The target is a PqqD family protein from Rhodothermales.

Target sequence: MPTTLPPDTPLRRSDRAMHADVNGTAVMLDVEGGQYYGLNEVGTHIWGLLDAPATPAEIAADLPRHFAVEPAEAEAATWAFLADLLDRGMIEPA

Starting nanobody, numbered sequentially along the chain: QVQLVESGGGLVQAGGSLRLSCAASGSIFSISTMGWYRQAPGKQRDFLAVISRKGYIIYADSVKGRFTISRDNAKNTAYLQMNSLKVEDTAVYYCAAMLTIEDPRIYWGQGTQVTVSS

Modelled complex:
Amino acid sequence: MPTTLPPDTPLRRSDRAMHADVNGTAVMLDVEGGQYYGLNEVGTHIWGLLDAPATPAEIAADLPRHFAVEPAEAEAATWAFLADLLDRGMIEPA
Amino acid sequence: QVQLVESGGGLVQAGGSLRLSCAASGSIFSISTMGWYRQAPGKQRDFLAVISRKGYIIYADSVKGRFTISRDNAKNTAYLQMNSLKVEDTAVYYCAAMLTIEDPRIYWGQGTQVTVSS
Repeated sequence: MPTTLPPDTPLRRSDRAMHADVNGTAVMLDVEGGQYYGLNEVGTHIWGLLDAPATPAEIAADLPRHFAVEPAEAEAATWAFLADLLDRGMIEPA
Repeated sequence: QVQLVESGGGLVQAGGSLRLSCAASGSIFSISTMGWYRQAPGKQRDFLAVISRKGYIIYADSVKGRFTISRDNAKNTAYLQMNSLKVEDTAVYYCAAMLTIEDPRIYWGQGTQVTVSS
């Protein structure tokens, strides 16, 4: 059952997601699945931007300000990461 | 090893349609977000669409309403249906498999040429 999301759709952290900051790295716990995930540097940054609802476009525009990455590459990485978080139920449309 | 093979490219008149296919090898497809990108000569590779494992879809504004991404998990194949093609859609089209948190690398296919003539 495909779900098309407009690219300006605000996303927020799911209320079911728990997380902790371990030495500057985000560690997420999927409470329903019983799994936890350590995020890399870029993933930790994106997760931090979601402290308040943010759109995929806003997140992609922010990445080049903090990482040596071209805007198109930032967009691709942002979409892949957010799509995975959506699938895992760690974020949801706001 | 992850191998992605694009097919379905070719020459088409403006206003026409093409369907691109991306067949993945190995067991990687089922745990990947699949995407389509394109690159015209002298330009950066542009995002077109992604579809997650569970069916979340996002399109670039430039192709919204004209292109449709889909996936057939039984065949380990992703598709890009391209309608109302324009000359500016001429490019090499690439599929990508993105494993995300566990392996953030993007695996690319070799590309397939799409040429739209007026």

All structures and binding effects here are computational predictions, with no experimental measurements behind them.

## Design 1: I57E

In the nanobody's CDR2, I57 rests against target T4 and forms backbone hydrogen bonds with T3 and L5, pairing with a target strand. With the replacement I57E, predicted affinity falls.

The glutamate keeps the pairing, touches target P2 and hydrogen-bonds to T4, so the contacts don't explain the decline. Glutamate's weaker preference for strands may contribute. The starting nanobody remains the baseline.

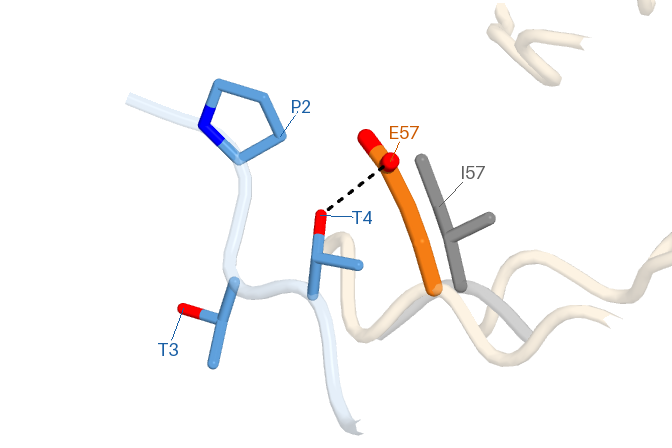
I57E beside target P2, T3 and T4, with the old side chain in gray, the new one in orange and target residues in blue. These views use one predicted model apiece and draw its polar contacts as dashes; a bond that most other predictions lack is treated as absent in the text.

## Design 2: S52K and K54S

Both replacements are in CDR2. S52 sits against A83 on a target helix and hydrogen-bonds to D87, while K54 touches D87 and makes hydrogen bonds with it involving backbone atoms. The pair is predicted to bind far worse.

No reliable binding arrangement emerges. A lysine near an aspartate looks attractive, but it may not fit in the serine's space, and losing K54 could also matter.

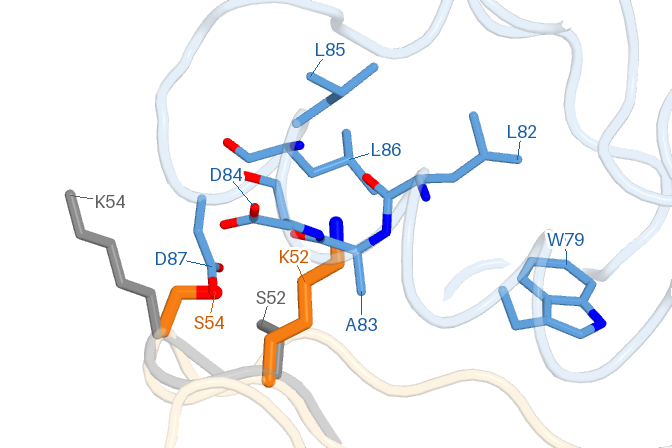
S52K and K54S laid onto the baseline's pose, near target A83, D84 and D87.

## Design 3: S52H and T100F

Nanobody S52, the neighbor of target A83 and D87, becomes histidine. In CDR3, T100, which touches and hydrogen-bonds to target D84, becomes phenylalanine. Predicted affinity drops sharply.

The model cannot place this nanobody with confidence. Either ring could crowd the helix, and phenylalanine cannot replace threonine's hydrogen bond.

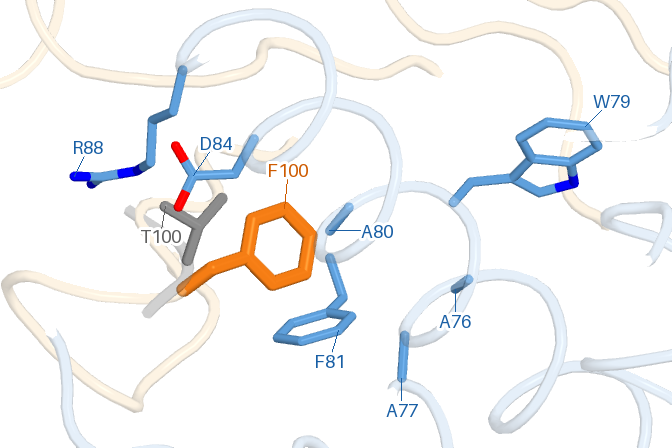
T100F laid onto the baseline's pose, near target A80, F81 and D84.

## Design 4: S52L

Here the only replacement is leucine for nanobody S52, again at the contact with target A83 and D87. The modelled interface deteriorates severely.

The docking is once more uncertain, and this time position 52 alone is responsible. Serine probably suits a tight gap against the helix, where leucine is too large and offers D87 no hydroxyl. The baseline stays as it is.

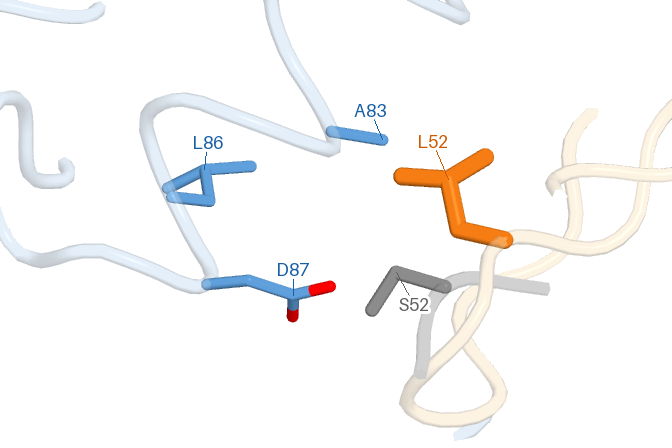
S52L beside target A83, L86 and D87.

## Design 5: G55E and I58W

In CDR2, G55 makes a backbone hydrogen bond with target T3, and I58 lies against target P7 and W79. Replacing both is predicted to boost binding.

E55 keeps the backbone bond and adds contact with target P2. W58 reaches target L5, W79, A83 and L86, while nanobody Y56 gives up L5. A broad aromatic ring plausibly fills this hydrophobic patch between strand and helix better than isoleucine, although the two replacements are not tested separately. Both enter the baseline.

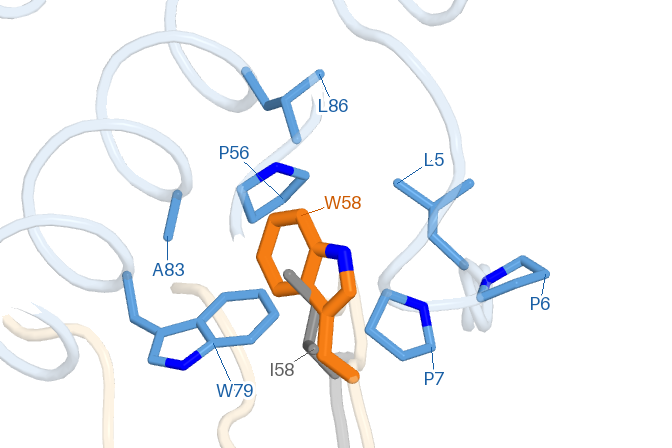
I58W among target L5, P7, W79, A83 and L86.

## Design 6: E55D and M98K

Nanobody E55 touches target P2 and pairs with T3, while M98 in CDR3 rests on target A80. With aspartate and lysine in their places, predicted affinity is essentially unchanged.

Both new residues keep those contacts. Elsewhere, small gains accompany losses such as the salt bridge from nanobody R53 to target D84. Lysine's long hydrocarbon stem may stand in for methionine. Neither replacement is kept.

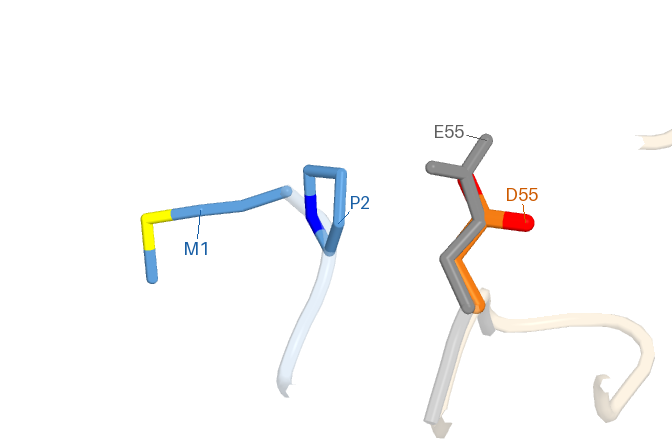
E55D beside target M1 and P2.

## Design 7: R53N and M98Q

R53 in CDR2 begins with salt bridges to target D84 and D87 and a backbone hydrogen bond to D87, but it also lies near the positively charged target R88. Nanobody M98 contacts target A80. With both replaced, predicted affinity increases.

N53 retains only the backbone bond, Q98 still touches A80, and S32 in CDR1 gains a hydrogen bond to D84. Relief from repulsion by R88 may outweigh the lost salt bridges, though this pair alone cannot show which replacement helps. It becomes the new baseline.

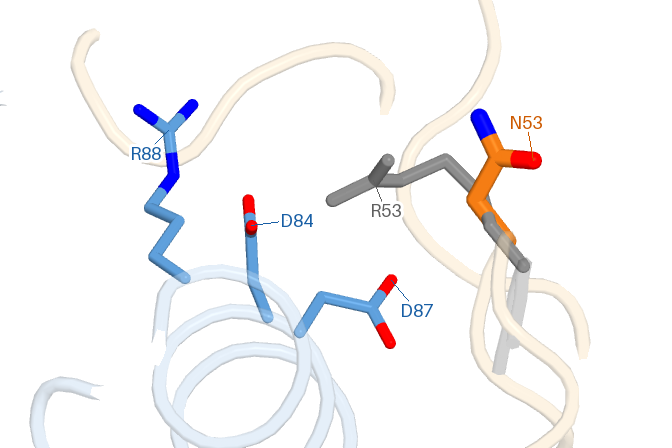
R53N near target D84, D87 and R88.

## Design 8: P104Y

P104 in CDR3 sits against N40 in a target loop. Replacing it with tyrosine is predicted to diminish binding.

The tyrosine keeps N40 and also reaches target V42 and A77, but nanobody S32 and I101 lose contacts with target D84. Proline may hold CDR3 in a shape worth more than the extra surface, and it stays in the baseline.

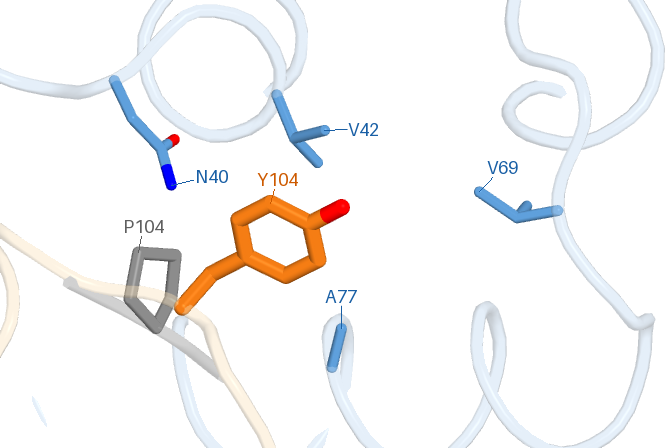
P104Y near target N40, V42 and A77.

## Design 9: E55M

Nanobody E55, next to target P2 and paired with T3, trades its charge for methionine's nonpolar chain. Predicted affinity holds steady.

M55 makes the same contacts. Since glutamate, aspartate and methionine all appear tolerated, this position probably works mostly through its backbone. The baseline keeps E55.

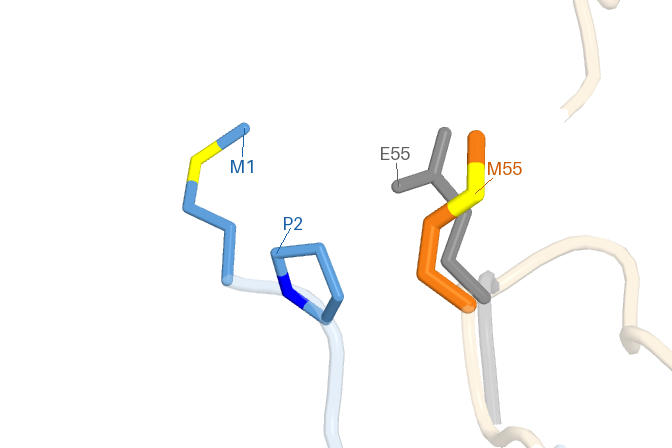
E55M beside target M1 and P2.

## Design 10: I57V and I101T

Nanobody I57 pairs with the backbone of target T3 and L5. In CDR3, I101 nestles among target Y37, F81, D84, L85 and R88. With both replacements, predicted affinity decreases.

V57 preserves the pairing. T101 hydrogen-bonds to D84 and R88, but its nonpolar contact shrinks to F81. The likeliest reading is that polar bonds are a poor trade for filling this largely hydrophobic pocket, although valine may share the cost.

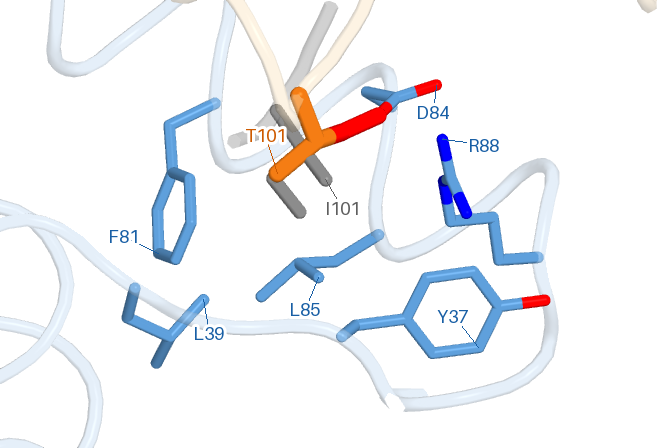
I101T among target Y37, F81, D84, L85 and R88.

## Design 11: S52A and E102D

Nanobody S52 touches target A83 and hydrogen-bonds to D87, and E102 in CDR3 leans on the target's Y37. Shortening both gives a design predicted to bind worse.

A52 fits against A83 and D87 but cannot make the serine's hydrogen bond, and nanobody K54 loses its bond to the D87 backbone. D102 only grazes target G38, L39 and N40. A small residue at 52 seems to preserve the docking, but either shortening could explain the decline.

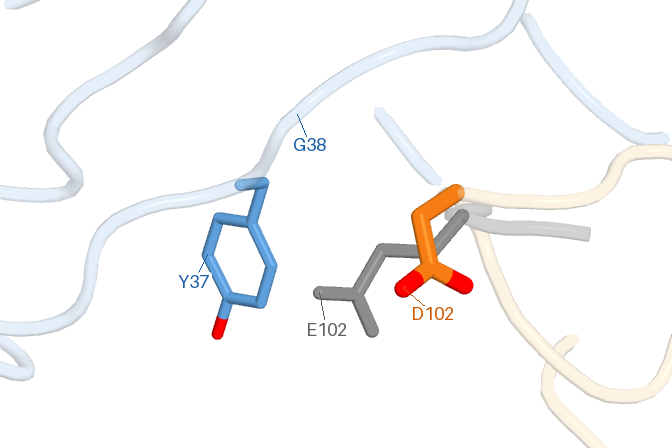
E102D near target Y37 and G38.

## Design 12: T100I and I101L

In the baseline, nanobody T100 just brushes target D84, while I101 fills the pocket around target F81 and L85. These neighboring replacements make predicted affinity fall steeply.

I100 contacts target A80, F81 and D84, but L101 reaches only target Y37 and R88. Nanobody Q98 loses A80, and S32 loses its bond to D84. Isoleucine at 100 may push the loop out of position, or leucine's different branching may suit the pocket poorly. Both are discarded.

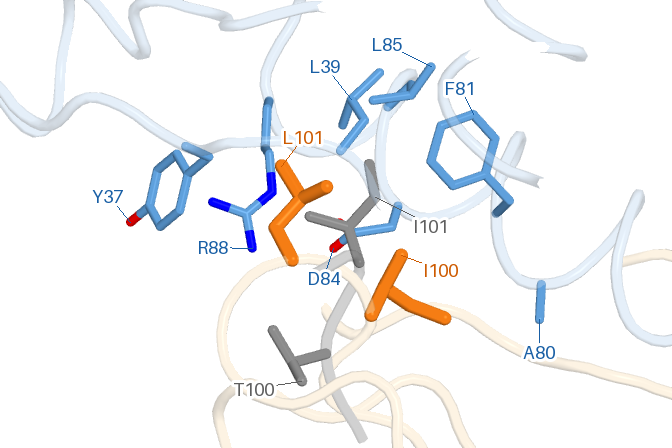
T100I and I101L near target Y37, A80, F81, D84, L85 and R88.

## Design 13: S52I and I57L

These CDR2 replacements affect S52, at target A83 and D87, and I57, paired with target T3 and L5. The result is predicted to bind much worse.

No dependable pose is found. Leucine's effect at 57 cannot be separated out, but every larger residue tried at 52 has come with the same loss of docking, which suggests crowding against the helix.

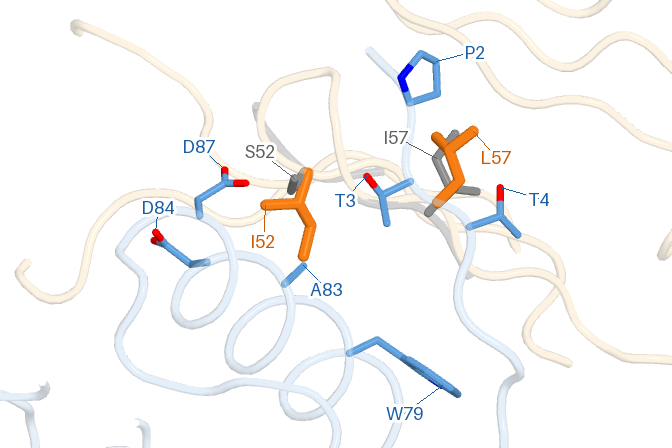
S52I and I57L laid onto the baseline's pose, near target T3, T4, A83 and D87.

## Design 14: Q98M

Nanobody Q98, which touches target A80, returns to the starting methionine. The modelled interface improves.

M98 spreads across target A80, F81 and D84, and nanobody I106 gains contact with target E73. A flexible nonpolar chain probably suits this helix face better than an amide. The result also points to R53N as the source of the gain in design 7. M98 joins the baseline.

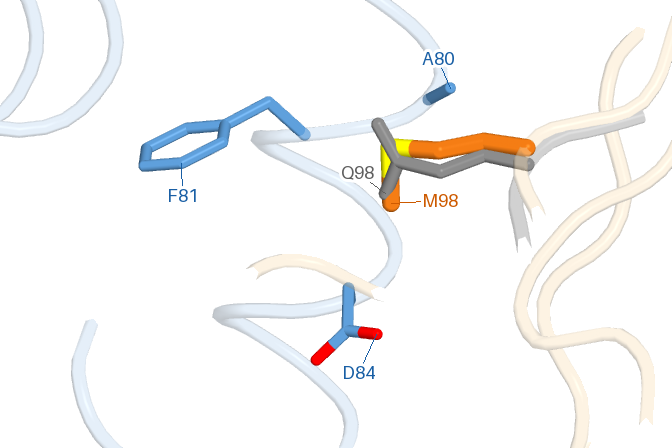
Q98M against target A80, F81 and D84.

## Design 15: M98Y and I101D

Nanobody M98 covers target A80, F81 and D84, and I101 contacts F81, D84, L85 and R88. With tyrosine and aspartate there, predicted affinity falls.

Y98 keeps methionine's partners, whereas D101 makes no lasting contact with the target. A negative charge is probably unwelcome in a greasy pocket bordered by D84, though tyrosine's share is unknown. The baseline is unchanged.

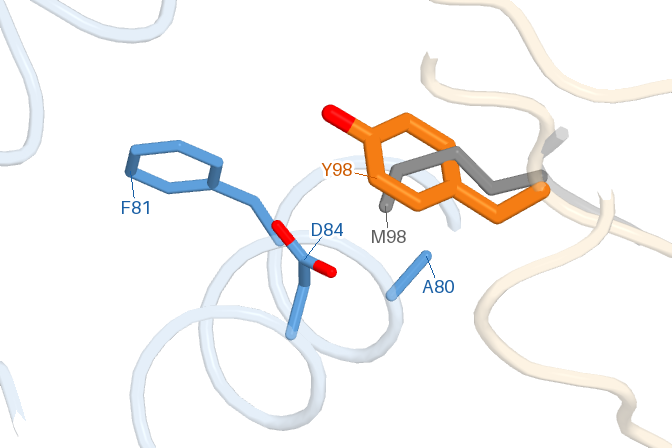
M98Y against target A80, F81 and D84.

## Design 16: P104R

Nanobody P104 now touches both N40 and F81 of the target. Arginine in its place is predicted to diminish binding greatly.

R104 keeps only N40. Farther away, nanobody S32, T33 and Y56 lose contacts with target D84, A80 and D87. As with tyrosine, removing proline may loosen CDR3 and shift how the nanobody sits on the helix.

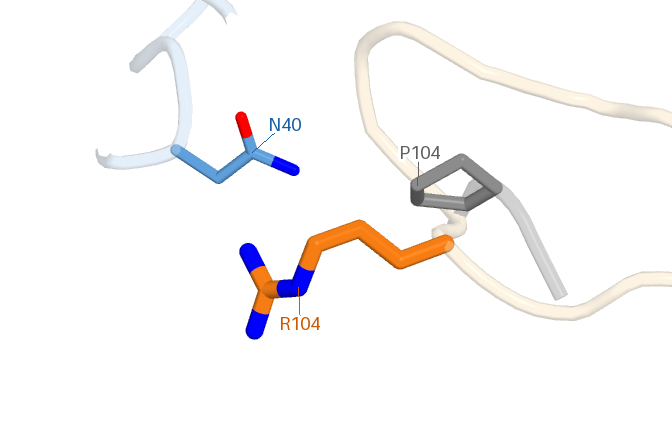
P104R near target N40, with the old nanobody laid onto the new pose.

## What this target wants

The best overall is design 14, which carries R53N, G55E and I58W. Its modelled interface is confident, and it is predicted to bind far better than the starting nanobody.

Final sequence: QVQLVESGGGLVQAGGSLRLSCAASGSIFSISTMGWYRQAPGKQRDFLAVISNKEYIWYADSVKGRFTISRDNAKNTAYLQMNSLKVEDTAVYYCAAMLTIEDPRIYWGQGTQVTVSS

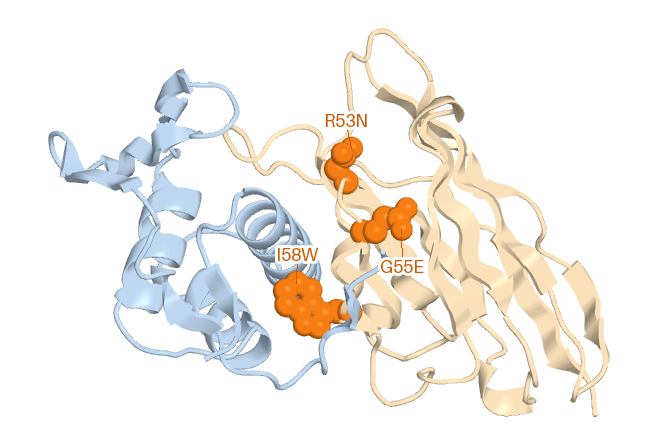
The final complex, with the target in pale blue, the nanobody in pale orange and side chains that differ from the start as orange spheres.

The predictions favor a binder that pairs CDR2 with the target strand at T3 to L5 while covering the helix from E73 to R88. Binder positions 55 and 57 supply the backbone pairing, with 55 tolerating varied side chains and 57 best left as isoleucine. At 58, the favored design places tryptophan in the hydrophobic patch around target L5, W79 and L86.

Along the helix, the predictions favor a small serine at binder position 52 to bond with target D87, and neutral asparagine over arginine at 53, near target R88. In CDR3 they favor methionine at 98 over target A80, isoleucine at 101 against target F81 and L85, and proline at 104.

They argue against bulk at 52, polar or charged residues at 101, and giving up the proline. Larger residues at 100 also fare badly, though only in paired replacements. On this target, extra contacts do not reliably raise predicted affinity, and a close fit appears to matter more.